The starting design is an 88-residue minibinder that rests two helices against a mostly helical, acidic face of mitochondrial acyl carrier protein 2 from Arabidopsis thaliana. The structures and binding effects described here may be plausible, but all are computed and none is measured.

Target sequence: SEEVRGSFLDKSEVTDRVLSVVKNFQKVDPSKVTPKANFQNDLGLDSLDSVEVVMALEEEFGFEIPDNEADKIQSIDLAVDFIASHPQAK

Starting binder sequence: MSEEELQRYLWRRYGDGMGDMLEGVKERYPGRLSPRLFRRLIFAAQDHLDEGDEDLELVRDPEARRRLRAAFRSRAEEVERKLRELAQ

Backbone model:
């Protein structure tokens, strides 16, 4: 029952999983989902959609993102950077 | 983009866009909002308002800037009030 340092997910694995979560949103055009895509400006997601994407990422990676950090995750690369730096992500 | 086109664009983005979020919430979540979803939507509304305040610096007419800032704030306050009602 211990989570140890050195258990960070590989960044390329995080990237692939984040891309998959975002591509599964009904409103999202999968061809526009790139590693740097901005949720609102590039993918056309409104504020509610963006909230739902972040919450779906929390479910995918098995941990909760603090509200003030979640508010800052507005793009795929920002999501990947945050998740890959967080040792509780699974 | 002309000054008038900029003002219309900003209203659509930061006025109408705020209302669109509320309508989407009512459609997708017809029951009571969970506390977590409510908090996330409040943060999203405030962030959107802050972006609007930053973009209003592009508006050169100070009367238009003041009017739009007040309108954006009023719309955000109304949306936040409605979100609170949905969370109760």
């Amino acid at each position: 029952s211990e989570e140890v340092r050195g258990s960070f997910l590989d960044k390329s694995e995080v990237t692939d999983r984040v891309l998959s979560v975002v591509k599964n949103f009904q409103k999202v055009d999968p061809s526009k989902v790139t590693p740097k895509a901005n949720f609102q400006n590039d993918l056309g997601l409104d504020s509610l959609d963006s909230v739902e994407v972040v919450m779906a990422l929390e479910e995918e990676f098995g941990f909760e993102i603090p509200d003030n950090e979640a508010d800052k995750i507005q793009s795929i690369d920002l999501a990947v950077d945050f998740i890959a730096s967080h040792p509780q992500a699974k | 983009m002309s000054e008038e086109e900029l003002q219309r664009y900003l209203w659509r983005r930061y006025g109408d866009g705020m209302g669109d979020m509320l309508e989407g919430v009512k459609e997708r979540y017809p029951g009571r909002l969970s506390p977590r979803l409510f908090r996330r939507l409040i943060f999203a509304a405030q962030d959107h308002l802050d972006e609007g305040d930053e973009d209003l610096e592009l508006v050169r007419d100070p009367e238009a800037r003041r009017r739009l800032r007040a309108a954006f704030r009023s719309r955000a306050e109304e949306v936040e009030r409605k979100l609170r009602e949905l969370a109760q």

On the binder's first helix, M21, V25 and R28 gather around target L48. R28 also forms salt bridges with target D49 and E52, and Y29, in the following loop, hydrogen-bonds to that same glutamate. On the second helix, R36, R39 and R40 engage target E58 and D67 between them, while L41 lies against target V51. Further along, binder F43 and D47 meet target D71. Each candidate is compared with the parent sequence, meaning the best design up to that point.

The first candidate carries F43->R, replacing a second-helix phenylalanine that rests against target D67 and D71. It probably underperforms in silico, and the parent sequence stays. The arginine forms a salt bridge with D71 but lets go of D67. Elsewhere, binder M21 and A44 gain contacts, while V25 leaves target L48 and the polar links from R28 to target D49 and from Y29 to target E52 disappear. The new charge pair may not repay these losses.

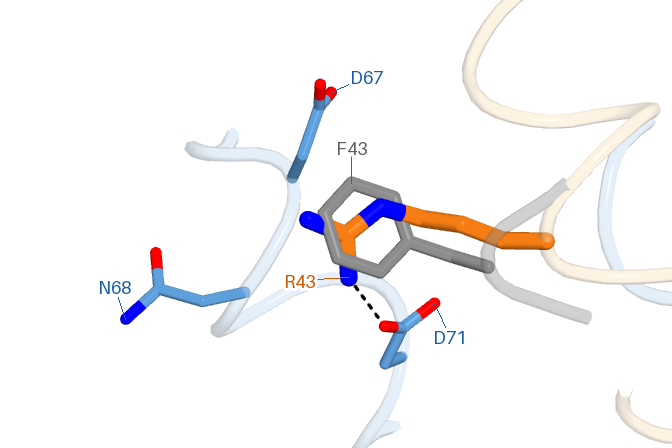
The F43->R swap beside target D67, N68 and D71, with the old side chain gray, the new one orange and target residues blue. These views use one predicted model apiece and draw its polar contacts as dashes; some don't hold up in repeat predictions, and the text doesn't count them.

R28->W alters the first-helix arginine that lies against target L48 and E52 and pairs with D49 and E52. This candidate is far inferior by the score and is set aside. The tryptophan variant cannot be placed reliably on the target, so its contacts are unknown. A likely cause is that a bulky, neutral ring cannot stand in for a positive charge between carboxylates.

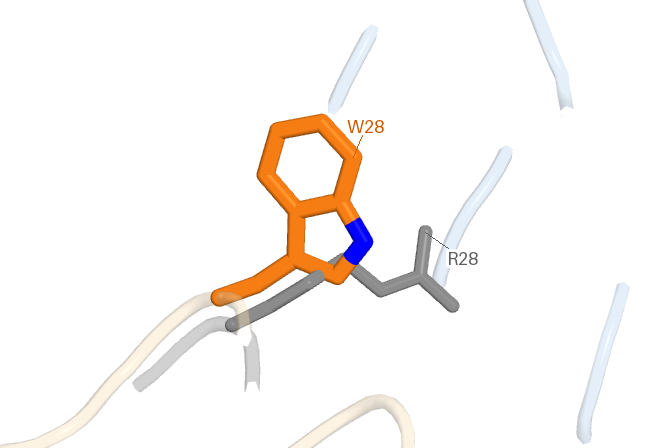
The R28->W swap, with the old binder laid onto the new pose and no target residue near enough to draw.

Also on the first helix, M21->Y exchanges a methionine that leans on target L48. The candidate is level with the parent sequence in silico, so methionine remains. Tyrosine covers target S47 as well as L48, binder R40 reaches target M55, and binder E51 hydrogen-bonds to target Q74. Binder R28, however, comes near the similarly charged target K27, which may offset those gains.

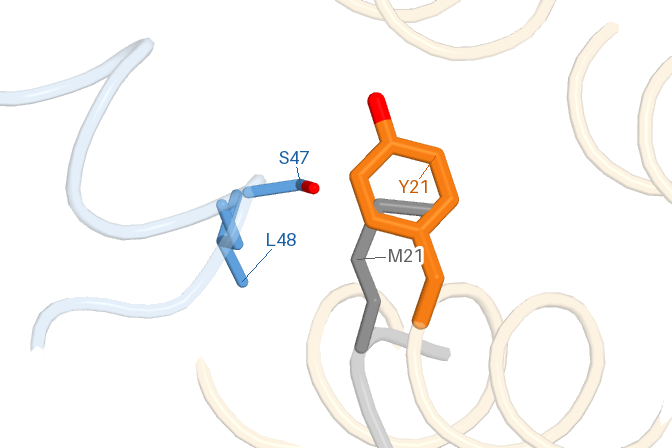
The M21->Y swap with target S47 and L48.

The swap R36->Y concerns a second-helix arginine that contacts target M55 and E64 and forms a salt bridge with E58. It underperforms in silico by a wide margin, and arginine is retained. No dependable binding arrangement emerges for the variant. Tyrosine cannot supply the positive charge that suits E58, and its rigid ring may fit poorly where a flexible chain lay.

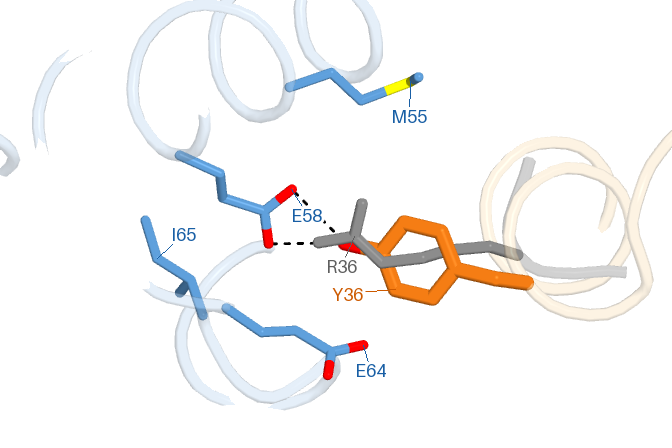
The R36->Y swap with target M55, E58, E64 and I65.

H48->M replaces a second-helix histidine that only grazes target S47. The candidate far outperforms the parent sequence in silico and takes its place. Methionine settles against S47, with no other contact gained or lost. Its flexible, nonpolar chain plausibly fits this spot more snugly than a polar imidazole ring, although the visible change is modest for so large a predicted gain.

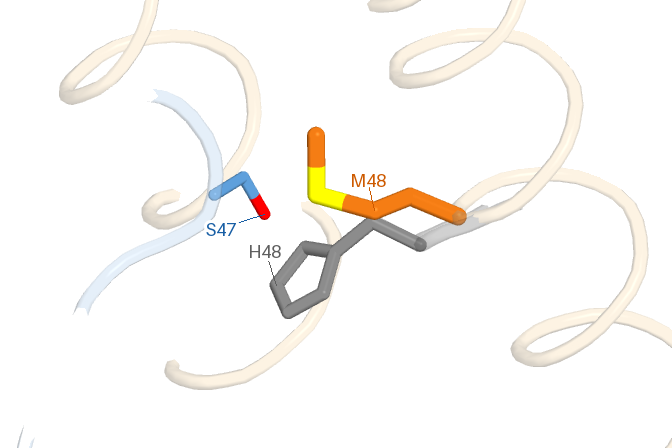
The H48->M swap with target S47.

With M48 in place, D50->R reverses the charge of a second-helix residue that has no stable contact with the target. By the score there is little difference, and the swap is not kept. The arginine likewise finds no lasting partner, though binder R40 gains contact with target V51. Positive charge seems to offer little here without an acidic group to pair with.

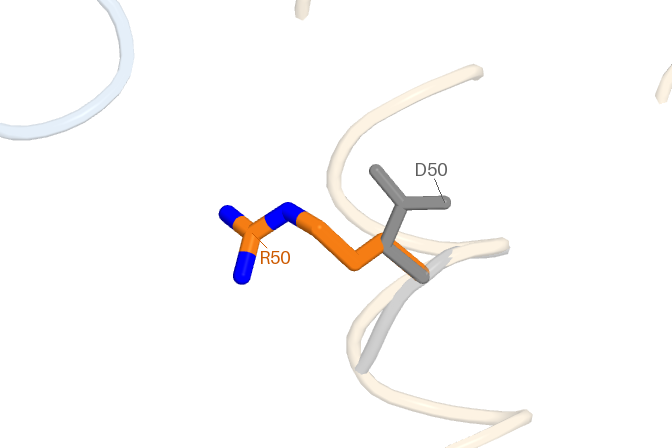
The D50->R swap, with no target residue close enough to show.

In D47->L, the residue exchanged is a second-helix aspartate lying near the negative charge of target D71. This candidate ties with the parent sequence in silico and is not carried forward. Leucine only brushes target D71 and Q74, while new hydrogen bonds join binder R13 to target N41 and binder R36 to the backbone of target I65. Removing the repulsion is apparently insufficient, perhaps because leucine offers these polar neighbours nothing to bond with.

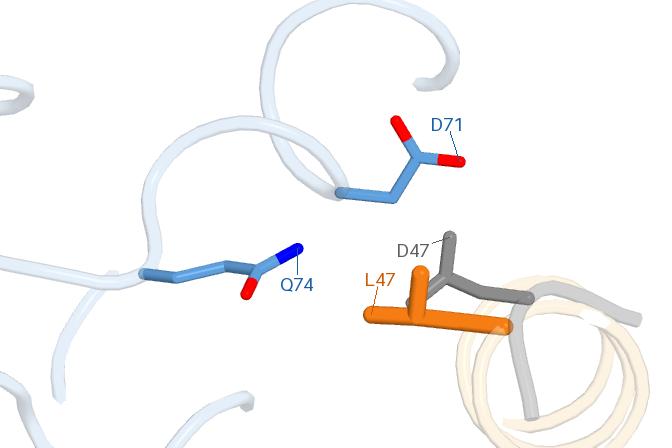
The D47->L swap with target D71 and Q74.

L37->W enlarges a second-helix leucine that makes glancing contact with target V51 and M55. The result is far inferior by the score, so leucine stays. The modelled complex is too uncertain to show what the tryptophan touches. Although the nearby target residues are hydrophobic, there may be too little room for an indole, which could displace the neighbouring binder arginines R36 and R40.

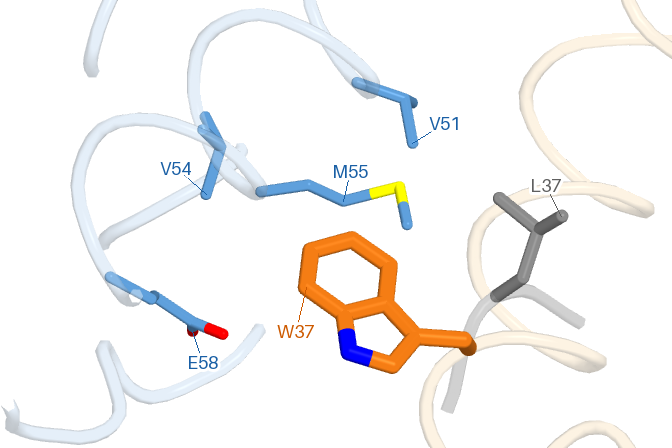
The L37->W swap with target V51, V54, M55 and E58.

The next candidate, E51->T, changes a second-helix glutamate that hydrogen-bonds to target Q74 in the parent sequence. Performance in silico is essentially unchanged, and glutamate is kept. Threonine makes no persistent target contact. Binder R28, L37 and R40 gain packing against target E52, M55 and V51, respectively, while R28 loses its salt bridge to target D49. Either the bond to Q74 contributes little or these shifts compensate for it.

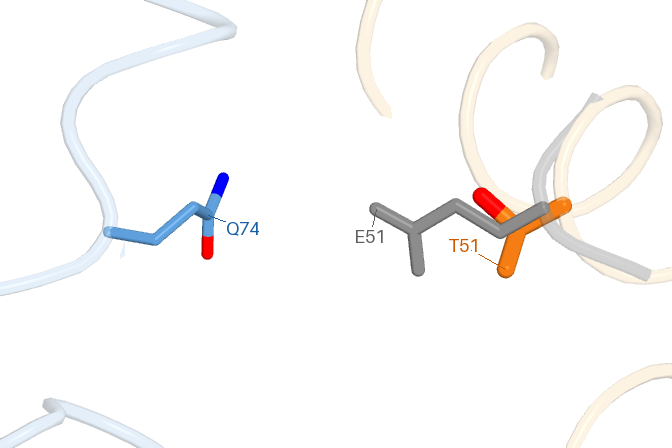
The E51->T swap with target Q74.

R13->K shortens a basic side chain on the first helix that just reaches target Q40 and N41. The candidate underperforms in silico and is dropped. Lysine has no steady hold on the target, and contacts shift elsewhere. Binder R28, R36 and L37 make new ones, but M21 leaves target S47, R36 leaves target M55, and F43 leaves target D67. A small change in how the binder sits may be responsible, though the contacts give no clear explanation.

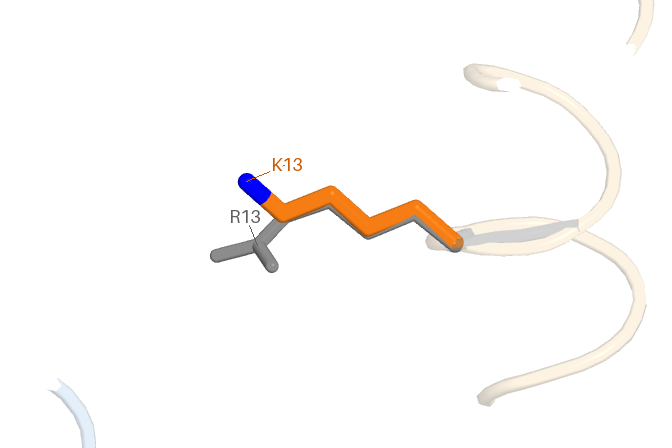
The R13->K swap, with the old binder overlaid on the new pose and no target residue within drawing range.

M21->F exchanges the first-helix methionine, which in the current parent sequence touches both target S47 and L48. Slightly superior by the score, this candidate becomes the parent sequence. Phenylalanine keeps the same partners, so any advantage probably lies in how its flat, nonpolar ring fits against them. Tyrosine reaches those residues too without a gain, which could reflect either its hydroxyl group or the absence of binder M48 in that earlier candidate.

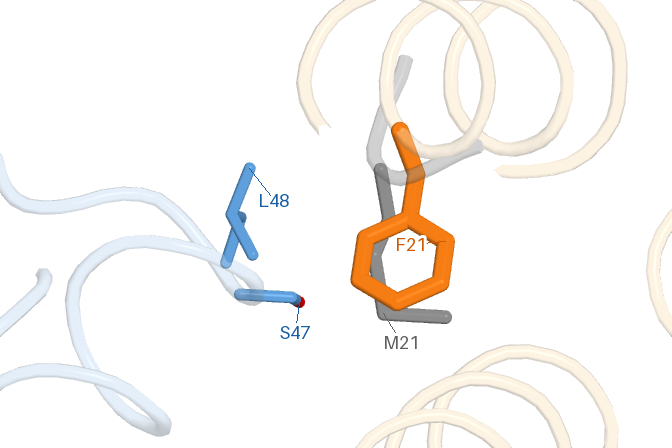
The M21->F swap with target S47 and L48.

On the binder carrying F21 and M48, D47->R replaces the aspartate that faces the like charge of target D71. It slightly outperforms the parent sequence in silico and is carried forward. Arginine forms a salt bridge with D71, hydrogen-bonds to its backbone, and lies along both D71 and Q74 of the target. Binder R40 also gains packing against target D67. Since leucine at this position makes no difference, the benefit likely comes from engaging these residues directly, beyond simply removing a negative charge.

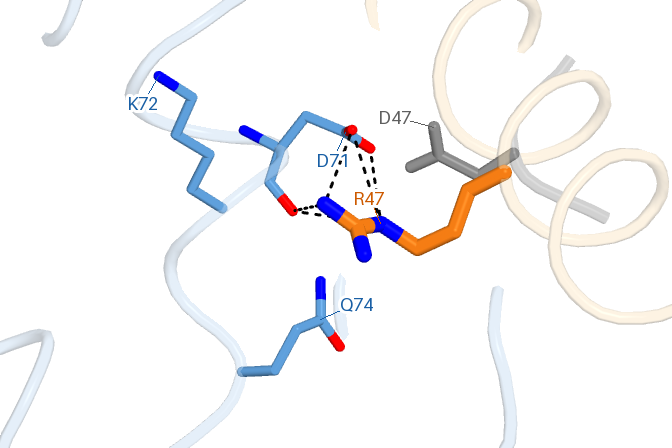
The D47->R swap with target D71, K72 and Q74.

R47->H then exchanges that arginine, with its bonds to target D71 and its packing against D71 and Q74. The two versions are about equal by the score, and arginine remains. Histidine preserves the packing and hydrogen-bonds to D71 without a salt bridge. Elsewhere, binder R28 pairs with target D46 but loses packing against target E52, and binder R40 loses packing against target D67. Close contact with a polar bond to D71 may therefore be enough, even without a full positive charge.

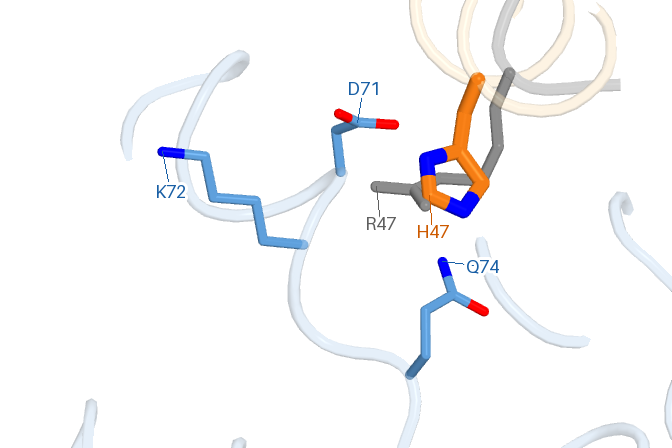
The R47->H swap with target D71, K72 and Q74.

R39->H alters a second-helix arginine that rests on target D67 and forms a salt bridge with it. In silico the candidate roughly matches the parent sequence, which is retained. Histidine scarcely reaches D67, and binder R28 and R40 shift as they do in the preceding candidate. The lost bridge may be dispensable because R40 also pairs with D67, or the new bridge from R28 to target D46 may make up for it.

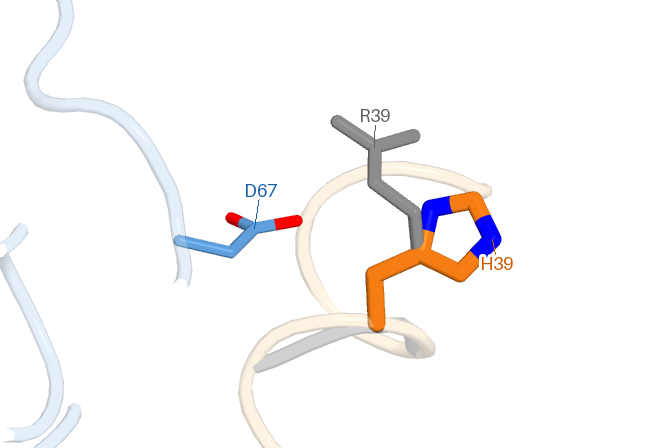
The R39->H swap with target D67.

The best design overall is M21->F/D47->R/H48->M, which far outperforms the starting design in silico and has a confidently predicted interface.

Final binder sequence: MSEEELQRYLWRRYGDGMGDFLEGVKERYPGRLSPRLFRRLIFAAQRMLDEGDEDLELVRDPEARRRLRAAFRSRAEEVERKLRELAQ

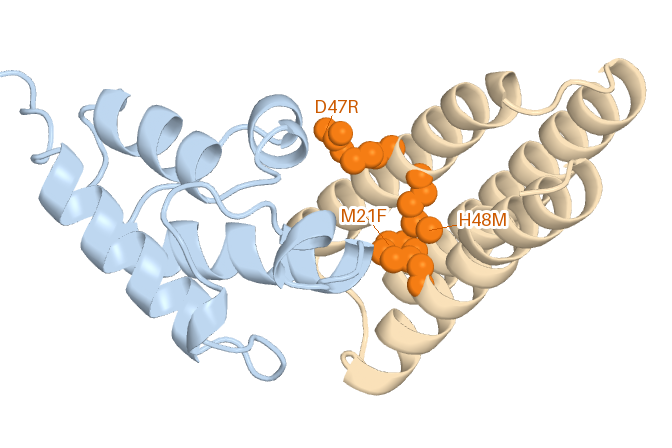
The final complex, with the target pale blue, the binder pale orange and the side chains changed by M21->F/D47->R/H48->M as orange spheres.

For this target, the predictions favor a binder that combines fitted nonpolar packing with basic side chains placed directly against acidic ones. Around target S47, L48 and V51, they prefer methionine at binder position 48, the largest gain, and more mildly phenylalanine at 21, alongside the unvaried V25 and L41. Arginine suits binder position 28, facing target D49 and E52, and position 36, facing target E58 and E64. Binder R40, also unvaried, ties target E58 and D67 to the second helix. At binder position 47, arginine or histidine can both lie against target D71 and bond to it. Phenylalanine is probably preferable to arginine at 43, and arginine is preferable to lysine at 13, whereas the swaps at 39, 50 and 51 matter little. Predicted binding suffers most when bulky aromatic rings replace binder R28, R36 or L37, and these are the changes to avoid.